Side-chain replacements in a nanobody against a bacterial PadR protein

The target was a bacterial transcription regulator with a PadR N-terminal domain: MDLLSRTEEIVLLAVYRLDGSAYGVTIRSEVQANTGINLSVGAVYVPLERLTRQGLLQTRAGEPTPERGGRSKRYYQITADGLAALQEVQRLHRAMWSNLPDPLALPEAELA

The binder was a 120-residue nanobody that started as: QLQLQESGPGLVKPSETLSLTCTVSGGSISSDEYGWGWIRQPPGKGLEWIGHIIPLAGPHYNPSLENRVTISVDTSKNQFSLKLSSVTAADTAVYYCARYDALDEQVTHRGQGTLVTVSS

Predicted structure:
Amino acid sequence: MDLLSRTEEIVLLAVYRLDGSAYGVTIRSEVQANTGINLSVGAVYVPLERLTRQGLLQTRAGEPTPERGGRSKRYYQITADGLAALQEVQRLHRAMWSNLPDPLALPEAELA
Amino acid sequence: QLQLQESGPGLVKPSETLSLTCTVSGGSISSDEYGWGWIRQPPGKGLEWIGHIIPLAGPHYNPSLENRVTISVDTSKNQFSLKLSSVTAADTAVYYCARYDALDEQVTHRGQGTLVTVSS
């Protein structure tokens, strides 16, 4: 199993959260809104290209418009393999954050 | 002020390669905020996107043309180019070079256009 980079995890989650409305601008905005991180153009597109090559994302074309010079907007969608990768991220995250000594210990009540 | 100017032959014979250059002035082609590309408008038809290059992400081509299209950048001359191979009369069009915003993928600037006719 290859570990995703942090940026790949965040971008893949942003695509999942956007549920069919994911493209460059909305992905950057979703990351900003949830984390406060303002990704550069490269920090958005490099993970998208890598995740697509890995089969964790797929693309579909929207409708062409004059504002895009006759170009279709390219939307990203998570695949079944992408969802499985996010589930593994969740599992690994829970495993490594469990039972931490102070000061990072989580109160038992927050886990219920 | 950013300006884009197309240059190249206005007449190309069938089966040959159409080659155009766009010269950029008043701005740098090496910025990663923009894509640089080509659009065409055949007579009596709407705009057709040919392709563009976004720095870091590389070239992206219209799937209907991708087997015949190459877009290249020459940062030392602040220029980018189009090559469209194996042309037919269907490739007759006004060709525009354009700058795109990289994230919202809208055209920010477009050249004046140059007519390329494919004719024996």

The site on the target combined a helical surface, including Gly24, Val25, Arg28, Val41 through Val46 and Glu49, with a loop running from Pro66 to Arg71. Tyr23 and Ser40 lay in other loops, and Arg74 on a strand. Numbering is sequential along each chain and follows no antibody scheme.

Every structure here, like every gain, loss or unchanged result, was estimated by computation and not measured. Each candidate was compared with the parent sequence, meaning the best design up to that point.

The first candidate, Q106D in CDR3, was predicted to leave binding about the same. Neither it nor the starting nanobody could be placed reliably on the target, so the added charge had no contacts to interpret. Gln106 stayed.

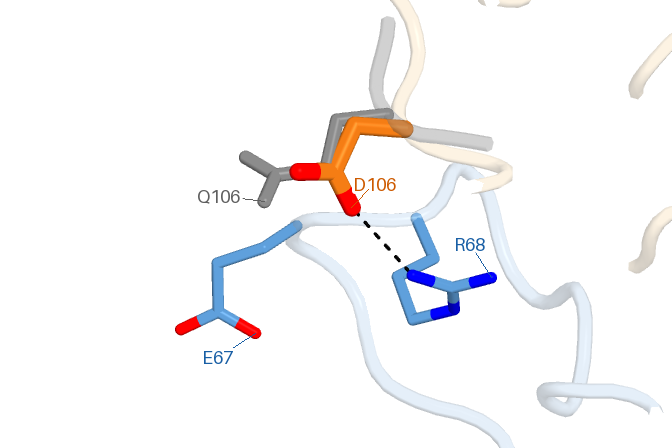
Q106D near target Glu67 and Arg68, with the old side chain in gray, the new one in orange and target residues in blue. In every panel, a dashed line is a polar contact in that particular model; the text counts only contacts that most of the models share.

L103T, also in CDR3, was predicted to diminish binding. Threonine is smaller and more polar than leucine, but without a dependable pose the loss could not be traced to a contact.

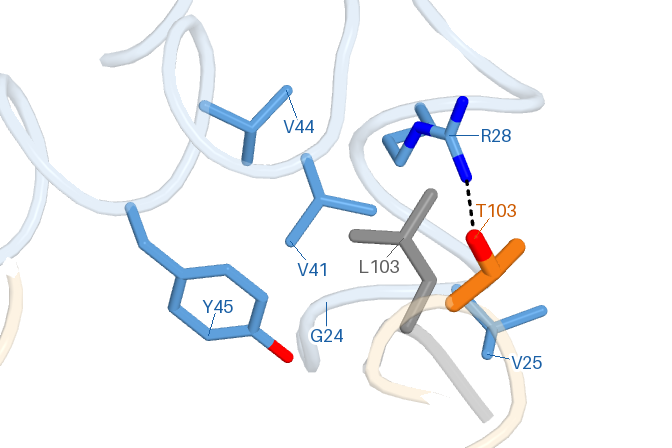
L103T with target Val25, Arg28, Val41 and Tyr45.

Predicted binding also diminished with H52E/L103N. This put an acid in CDR2 and a polar amide in CDR3, and the uncertain model could not separate their effects.

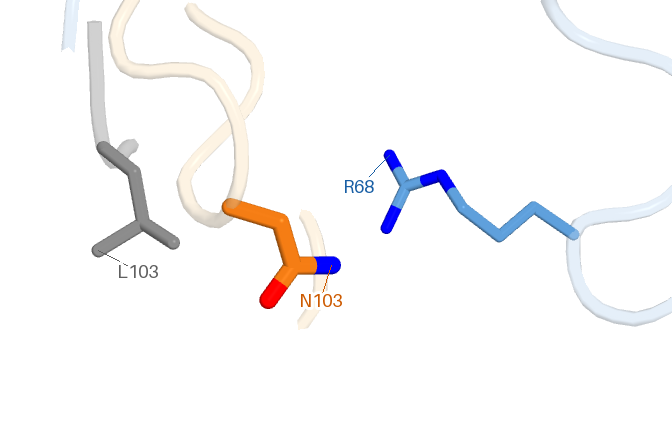
L103N near target Arg68, with the old binder laid onto the new pose.

E33F/Q106H was predicted to diminish binding. An aromatic ring replaced a CDR1 carboxylate and an imidazole replaced a CDR3 amide, with the docking still unresolved.

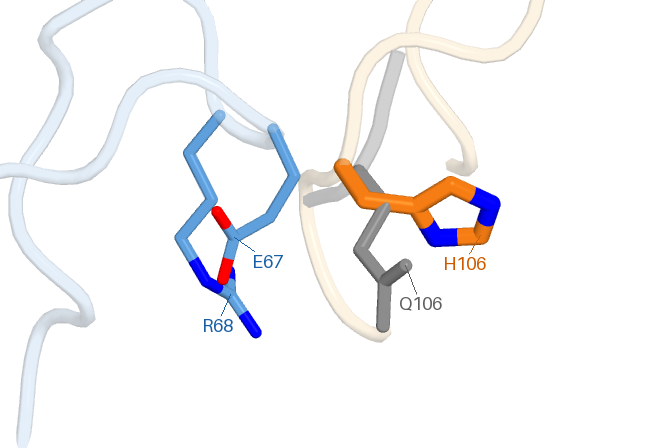
Q106H beside target Glu67 and Arg68.

For L103Y/D104W, the prediction was diminished binding. CDR3 gained adjacent bulky rings and lost a negative charge, though no trustworthy contacts showed which mattered.

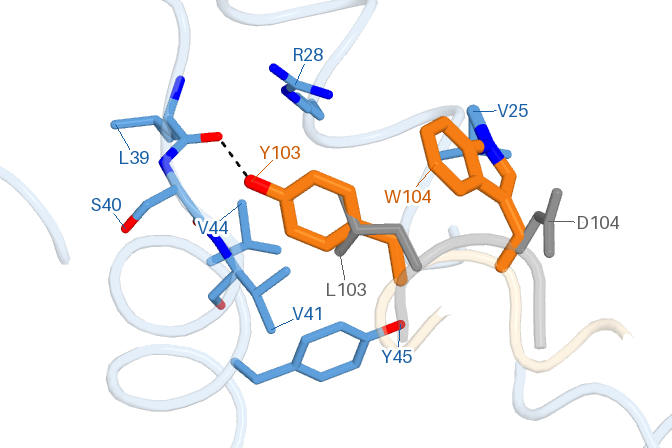
L103Y/D104W with target Val25, Arg28, Val41 and Tyr45.

D32V/L103W was likewise predicted to diminish binding. Adding nonpolar surface to both CDR1 and CDR3 did not settle the pose, and the starting design remained the parent sequence.

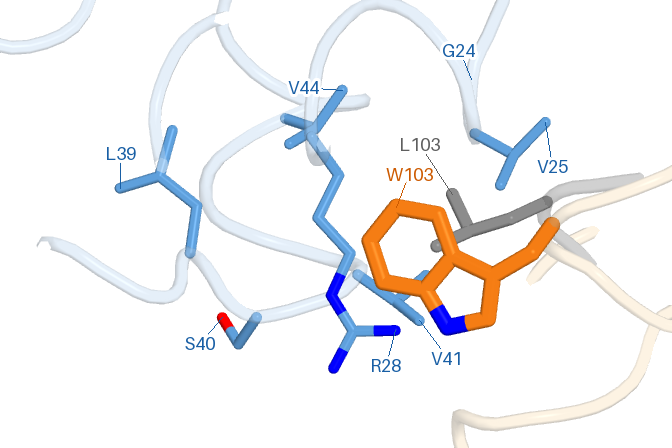
L103W with target Val25, Arg28, Val41 and Val44.

Y100E was predicted to boost binding. The nanobody now took a defined position, with its CDR3 Glu100 forming a salt bridge to target Arg71. An acid plausibly suited this arginine-bearing loop better than a neutral ring did, and the replacement was carried forward.

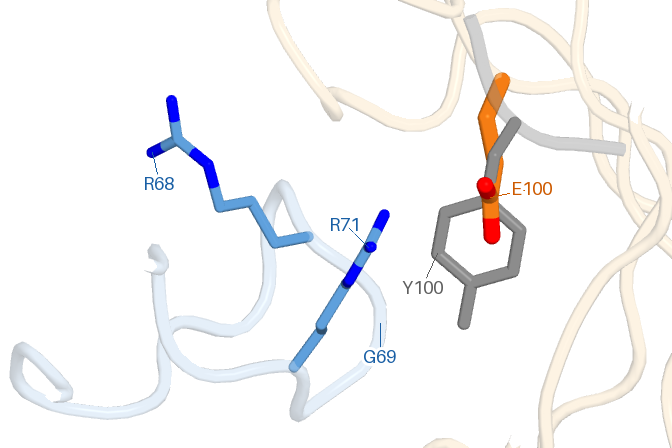
Y100E with target Arg68, Gly69 and Arg71.

E33S/E105V was predicted to diminish binding sharply. In the parent sequence, Glu33 formed a salt bridge with target Arg28, while Glu105 hydrogen-bonded to target Tyr45 and lay against target Arg71, pairing with its charge. The candidate had no reliable pose. Removing both acids probably cost it charge complementarity, but their shares were not separable.

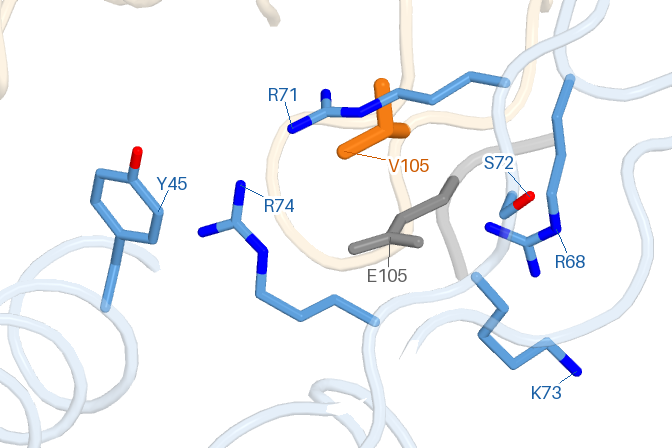
E105V with target Tyr45, Arg68, Arg71 and Arg74.

With E33L/L103I, predicted binding was greatly diminished, and the placement became uncertain. Binder Leu103 had nestled among target Gly24, Val25, Arg28, Val41, Val44 and Tyr45, with a main-chain hydrogen bond to Val25. Isoleucine kept the hydrocarbon character there, whereas leucine at 33 could not pair with Arg28. The lost charge was a reasonable suspect, although this pair did not isolate it.

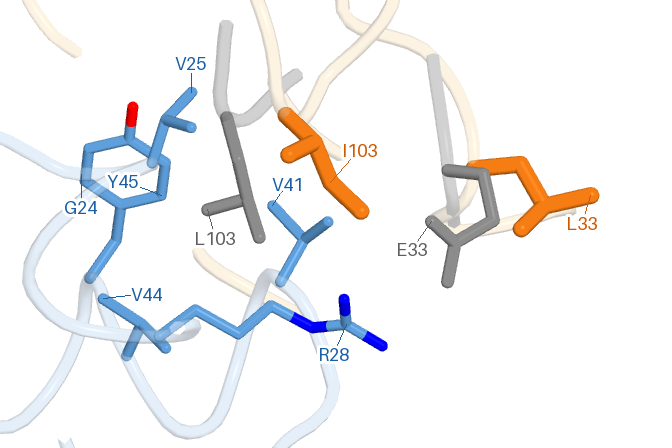
E33L/L103I with target Val25, Arg28, Val41 and Tyr45.

E33Y/V107N was predicted to diminish binding. Binder Val107 had rested against target Arg68 and made a backbone-to-backbone hydrogen bond with target Glu67. The candidate made that side chain polar and again removed the acid facing Arg28. Either change might explain why it no longer docked convincingly.

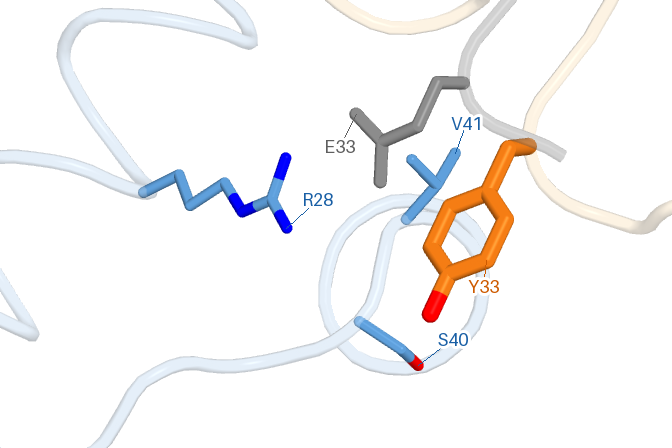
E33Y near target Arg28, Ser40 and Val41.

L103F/V107I diminished predicted binding too, leaving no dependable pose. Both replacements stayed hydrophobic but added bulk, one at the target's valine-rich patch and the other beside its Arg68. This suggested that shape mattered at one or both places.

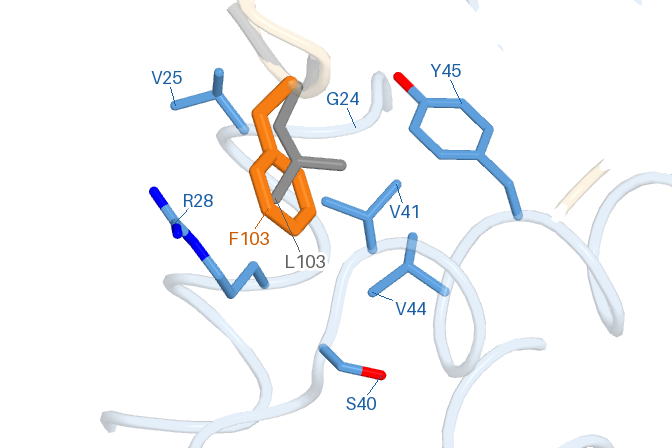
L103F with target Val25, Val41, Val44 and Tyr45.

Q106W was predicted to diminish binding. Binder Gln106 had lain against target Arg68. Although tryptophan can stack on arginine, no credible pose emerged, perhaps because the indole was too large for this stretch of CDR3.

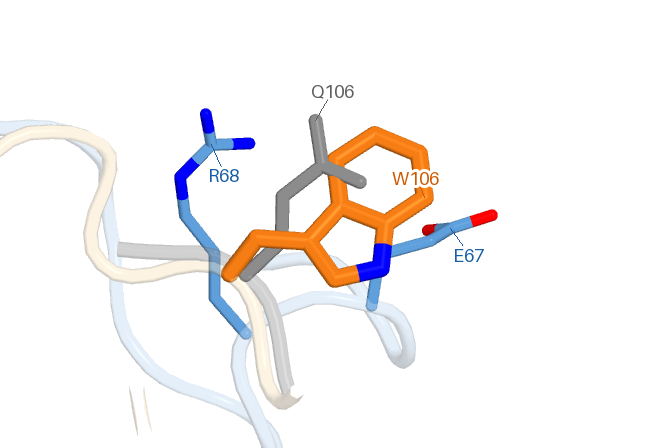
Q106W beside target Glu67 and Arg68.

A102G/L103I was predicted to boost binding greatly. Binder Ala102 had contacted target Val41 and hydrogen-bonded through its backbone to target Tyr45, whereas Gly102 only grazed them. Ile103 kept the same neighbours as leucine, but its backbone hydrogen bond went to Tyr45 instead of Val25.

Nearby, binder Glu105 exchanged its hydrogen bond to Tyr45 for packing against that residue and stopped resting on target Arg71. The salt bridge from binder Glu100 to Arg71 also disappeared. Glycine's flexibility may have let the loop seat the beta-branched isoleucine more comfortably, though this candidate alone could not divide the credit. Both replacements entered the parent sequence.

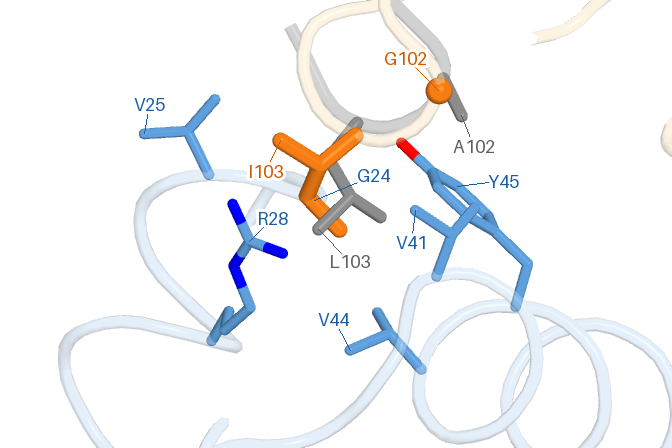
A102G/L103I with target Gly24, Val25, Arg28, Val41, Val44 and Tyr45.

G102A was predicted to diminish binding severely. Alanine regained its contact with target Val41 and its backbone hydrogen bond to Tyr45. Binder Glu105 went back from packing against Tyr45 to hydrogen-bonding with it, and took over the salt bridge to target Arg68 from binder Asp104. Glycine therefore mattered in its own right despite making little contact, presumably through the loop conformation it allowed, and it was kept.

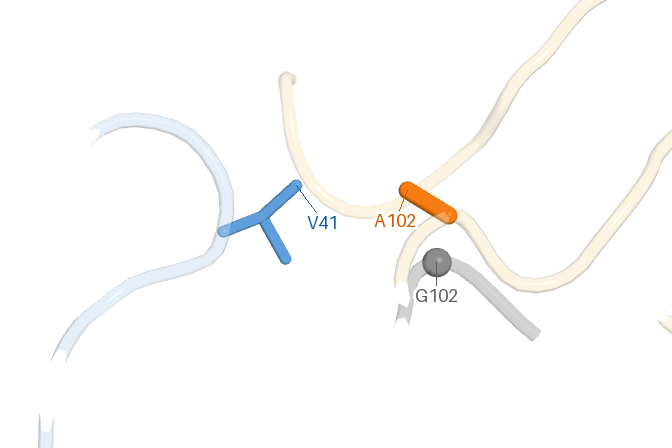
G102A beside target Val41.

A boost in binding was predicted for S31D/A57Y. In CDR2, Ala57 had scarcely reached target Gly42 and Val46, while Tyr57 packed against both and hydrogen-bonded to target Ser40. That fits a ring able to cover nonpolar surface while offering a hydroxyl. Binder position 31 made no lasting contact as either serine or aspartate, although the candidate picked up the salt bridge from its Glu33 to target Arg28. Tyrosine seemed the likelier contributor, but an indirect role for Asp31 remained possible, and both were retained.

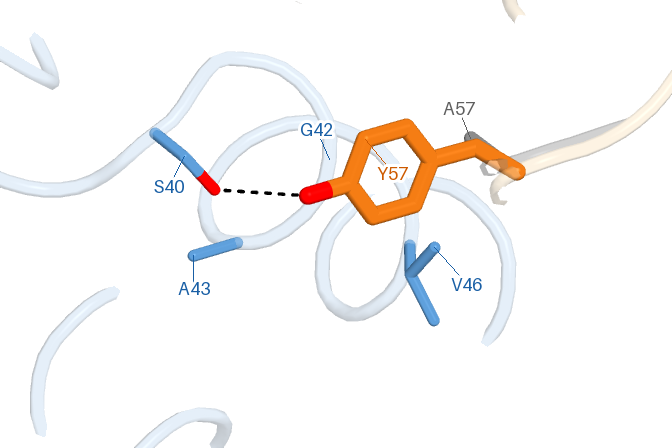
A57Y with target Ser40, Gly42, Ala43 and Val46.

Y57K/G102R was predicted to diminish binding steeply, and the complex could no longer be modelled with confidence. The binder lost the ring that covered target Gly42 and Val46, along with its flexible glycine. It also brought two positive charges to an arginine-rich site, so several causes were plausible.

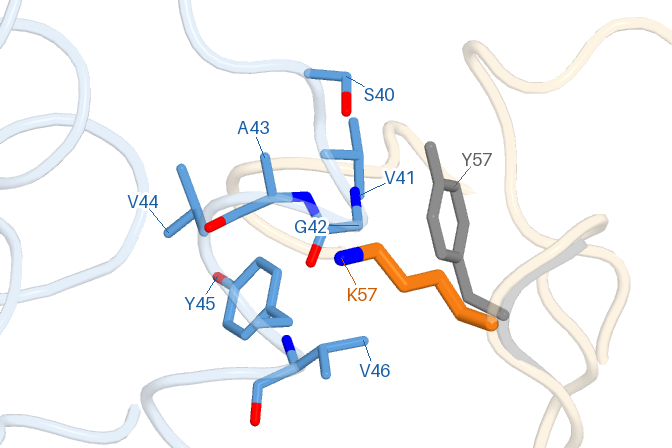
Y57K with target Ser40 through Val46, the variant laid onto the earlier design's pose.

Predicted binding was also much diminished by E33Q/I103N, with no reliable placement. Glutamine retained roughly the shape of binder Glu33 but lacked the charge for target Arg28. Asparagine put a polar amide where Ile103 had met the target's valines. Either could have undermined the contact with the helical surface.

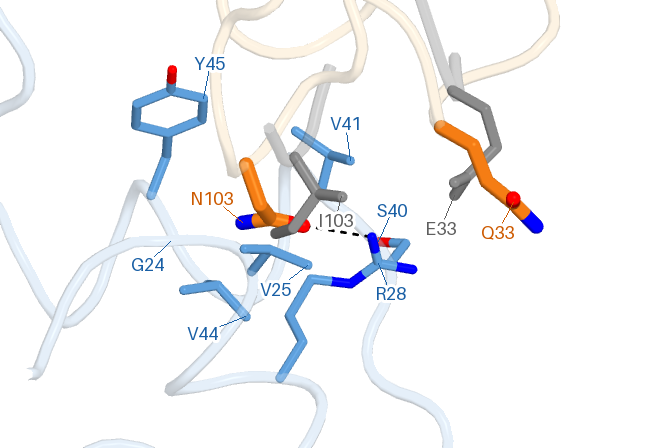
E33Q/I103N with target Val25, Arg28, Val41 and Val44.

I103L was predicted to diminish binding greatly. Leucine touched the same target residues as isoleucine, but the backbone hydrogen bond from position 103 to target Tyr45 was lost, and binder Glu105 bonded to Tyr45 instead. Because these side chains are isomers, the result pointed to branching and its effect on the loop. Ile103 stayed.

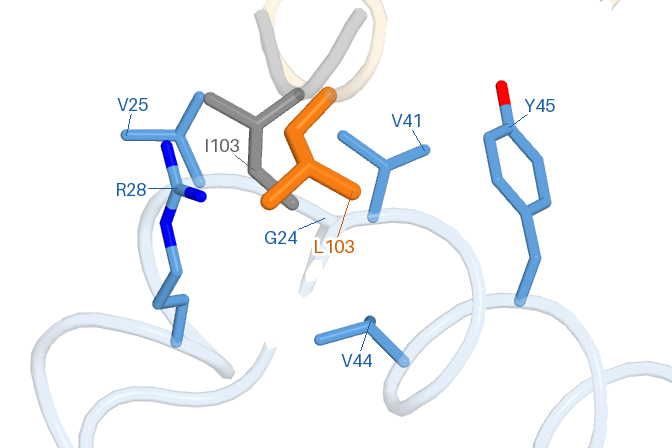
I103L with target Val25, Val41, Val44 and Tyr45.

The best design overall carried S31D/A57Y/Y100E/A102G/L103I and was predicted to bind far better than the start, with an interface modelled at moderate confidence. Its sequence was: QLQLQESGPGLVKPSETLSLTCTVSGGSISDDEYGWGWIRQPPGKGLEWIGHIIPLYGPHYNPSLENRVTISVDTSKNQFSLKLSSVTAADTAVYYCAREDGIDEQVTHRGQGTLVTVSS

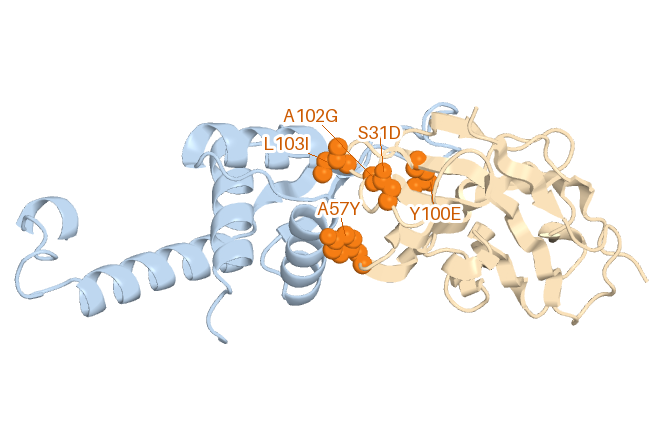
The whole final complex, with the target in pale blue, the binder in pale orange and the side chains that differ from the start as orange spheres.

Against this target, the predictions most clearly favored a CDR3 with glycine at 102 and isoleucine at 103, the latter set into the patch around target Val25, Val41, Val44 and Tyr45. They also favored designs with acids facing the target's arginines: binder Glu33 at Arg28, Asp104 at Arg68, and Glu105 at Arg71 and Arg74. Glutamate was preferred to tyrosine at 100, although its salt bridge did not persist.

In CDR2, the favored design laid Tyr57 over target Gly42 and Val46, with binder Ile54 against target Val41 and binder His60 hydrogen-bonded to target Glu49. The target's Pro66 to Arg71 loop was held by binder Gln106 and Val107 and by framework Ile39, Leu47 and Trp49. Those framework residues, Ile54 and His60 were never varied.

The predictions argued most directly against alanine at 102, leucine or threonine at 103, and tryptophan at 106. Less certainly, because the changes came in pairs, they disfavored aromatic rings or asparagine at 103, removal of the interface acids, and added positive charge.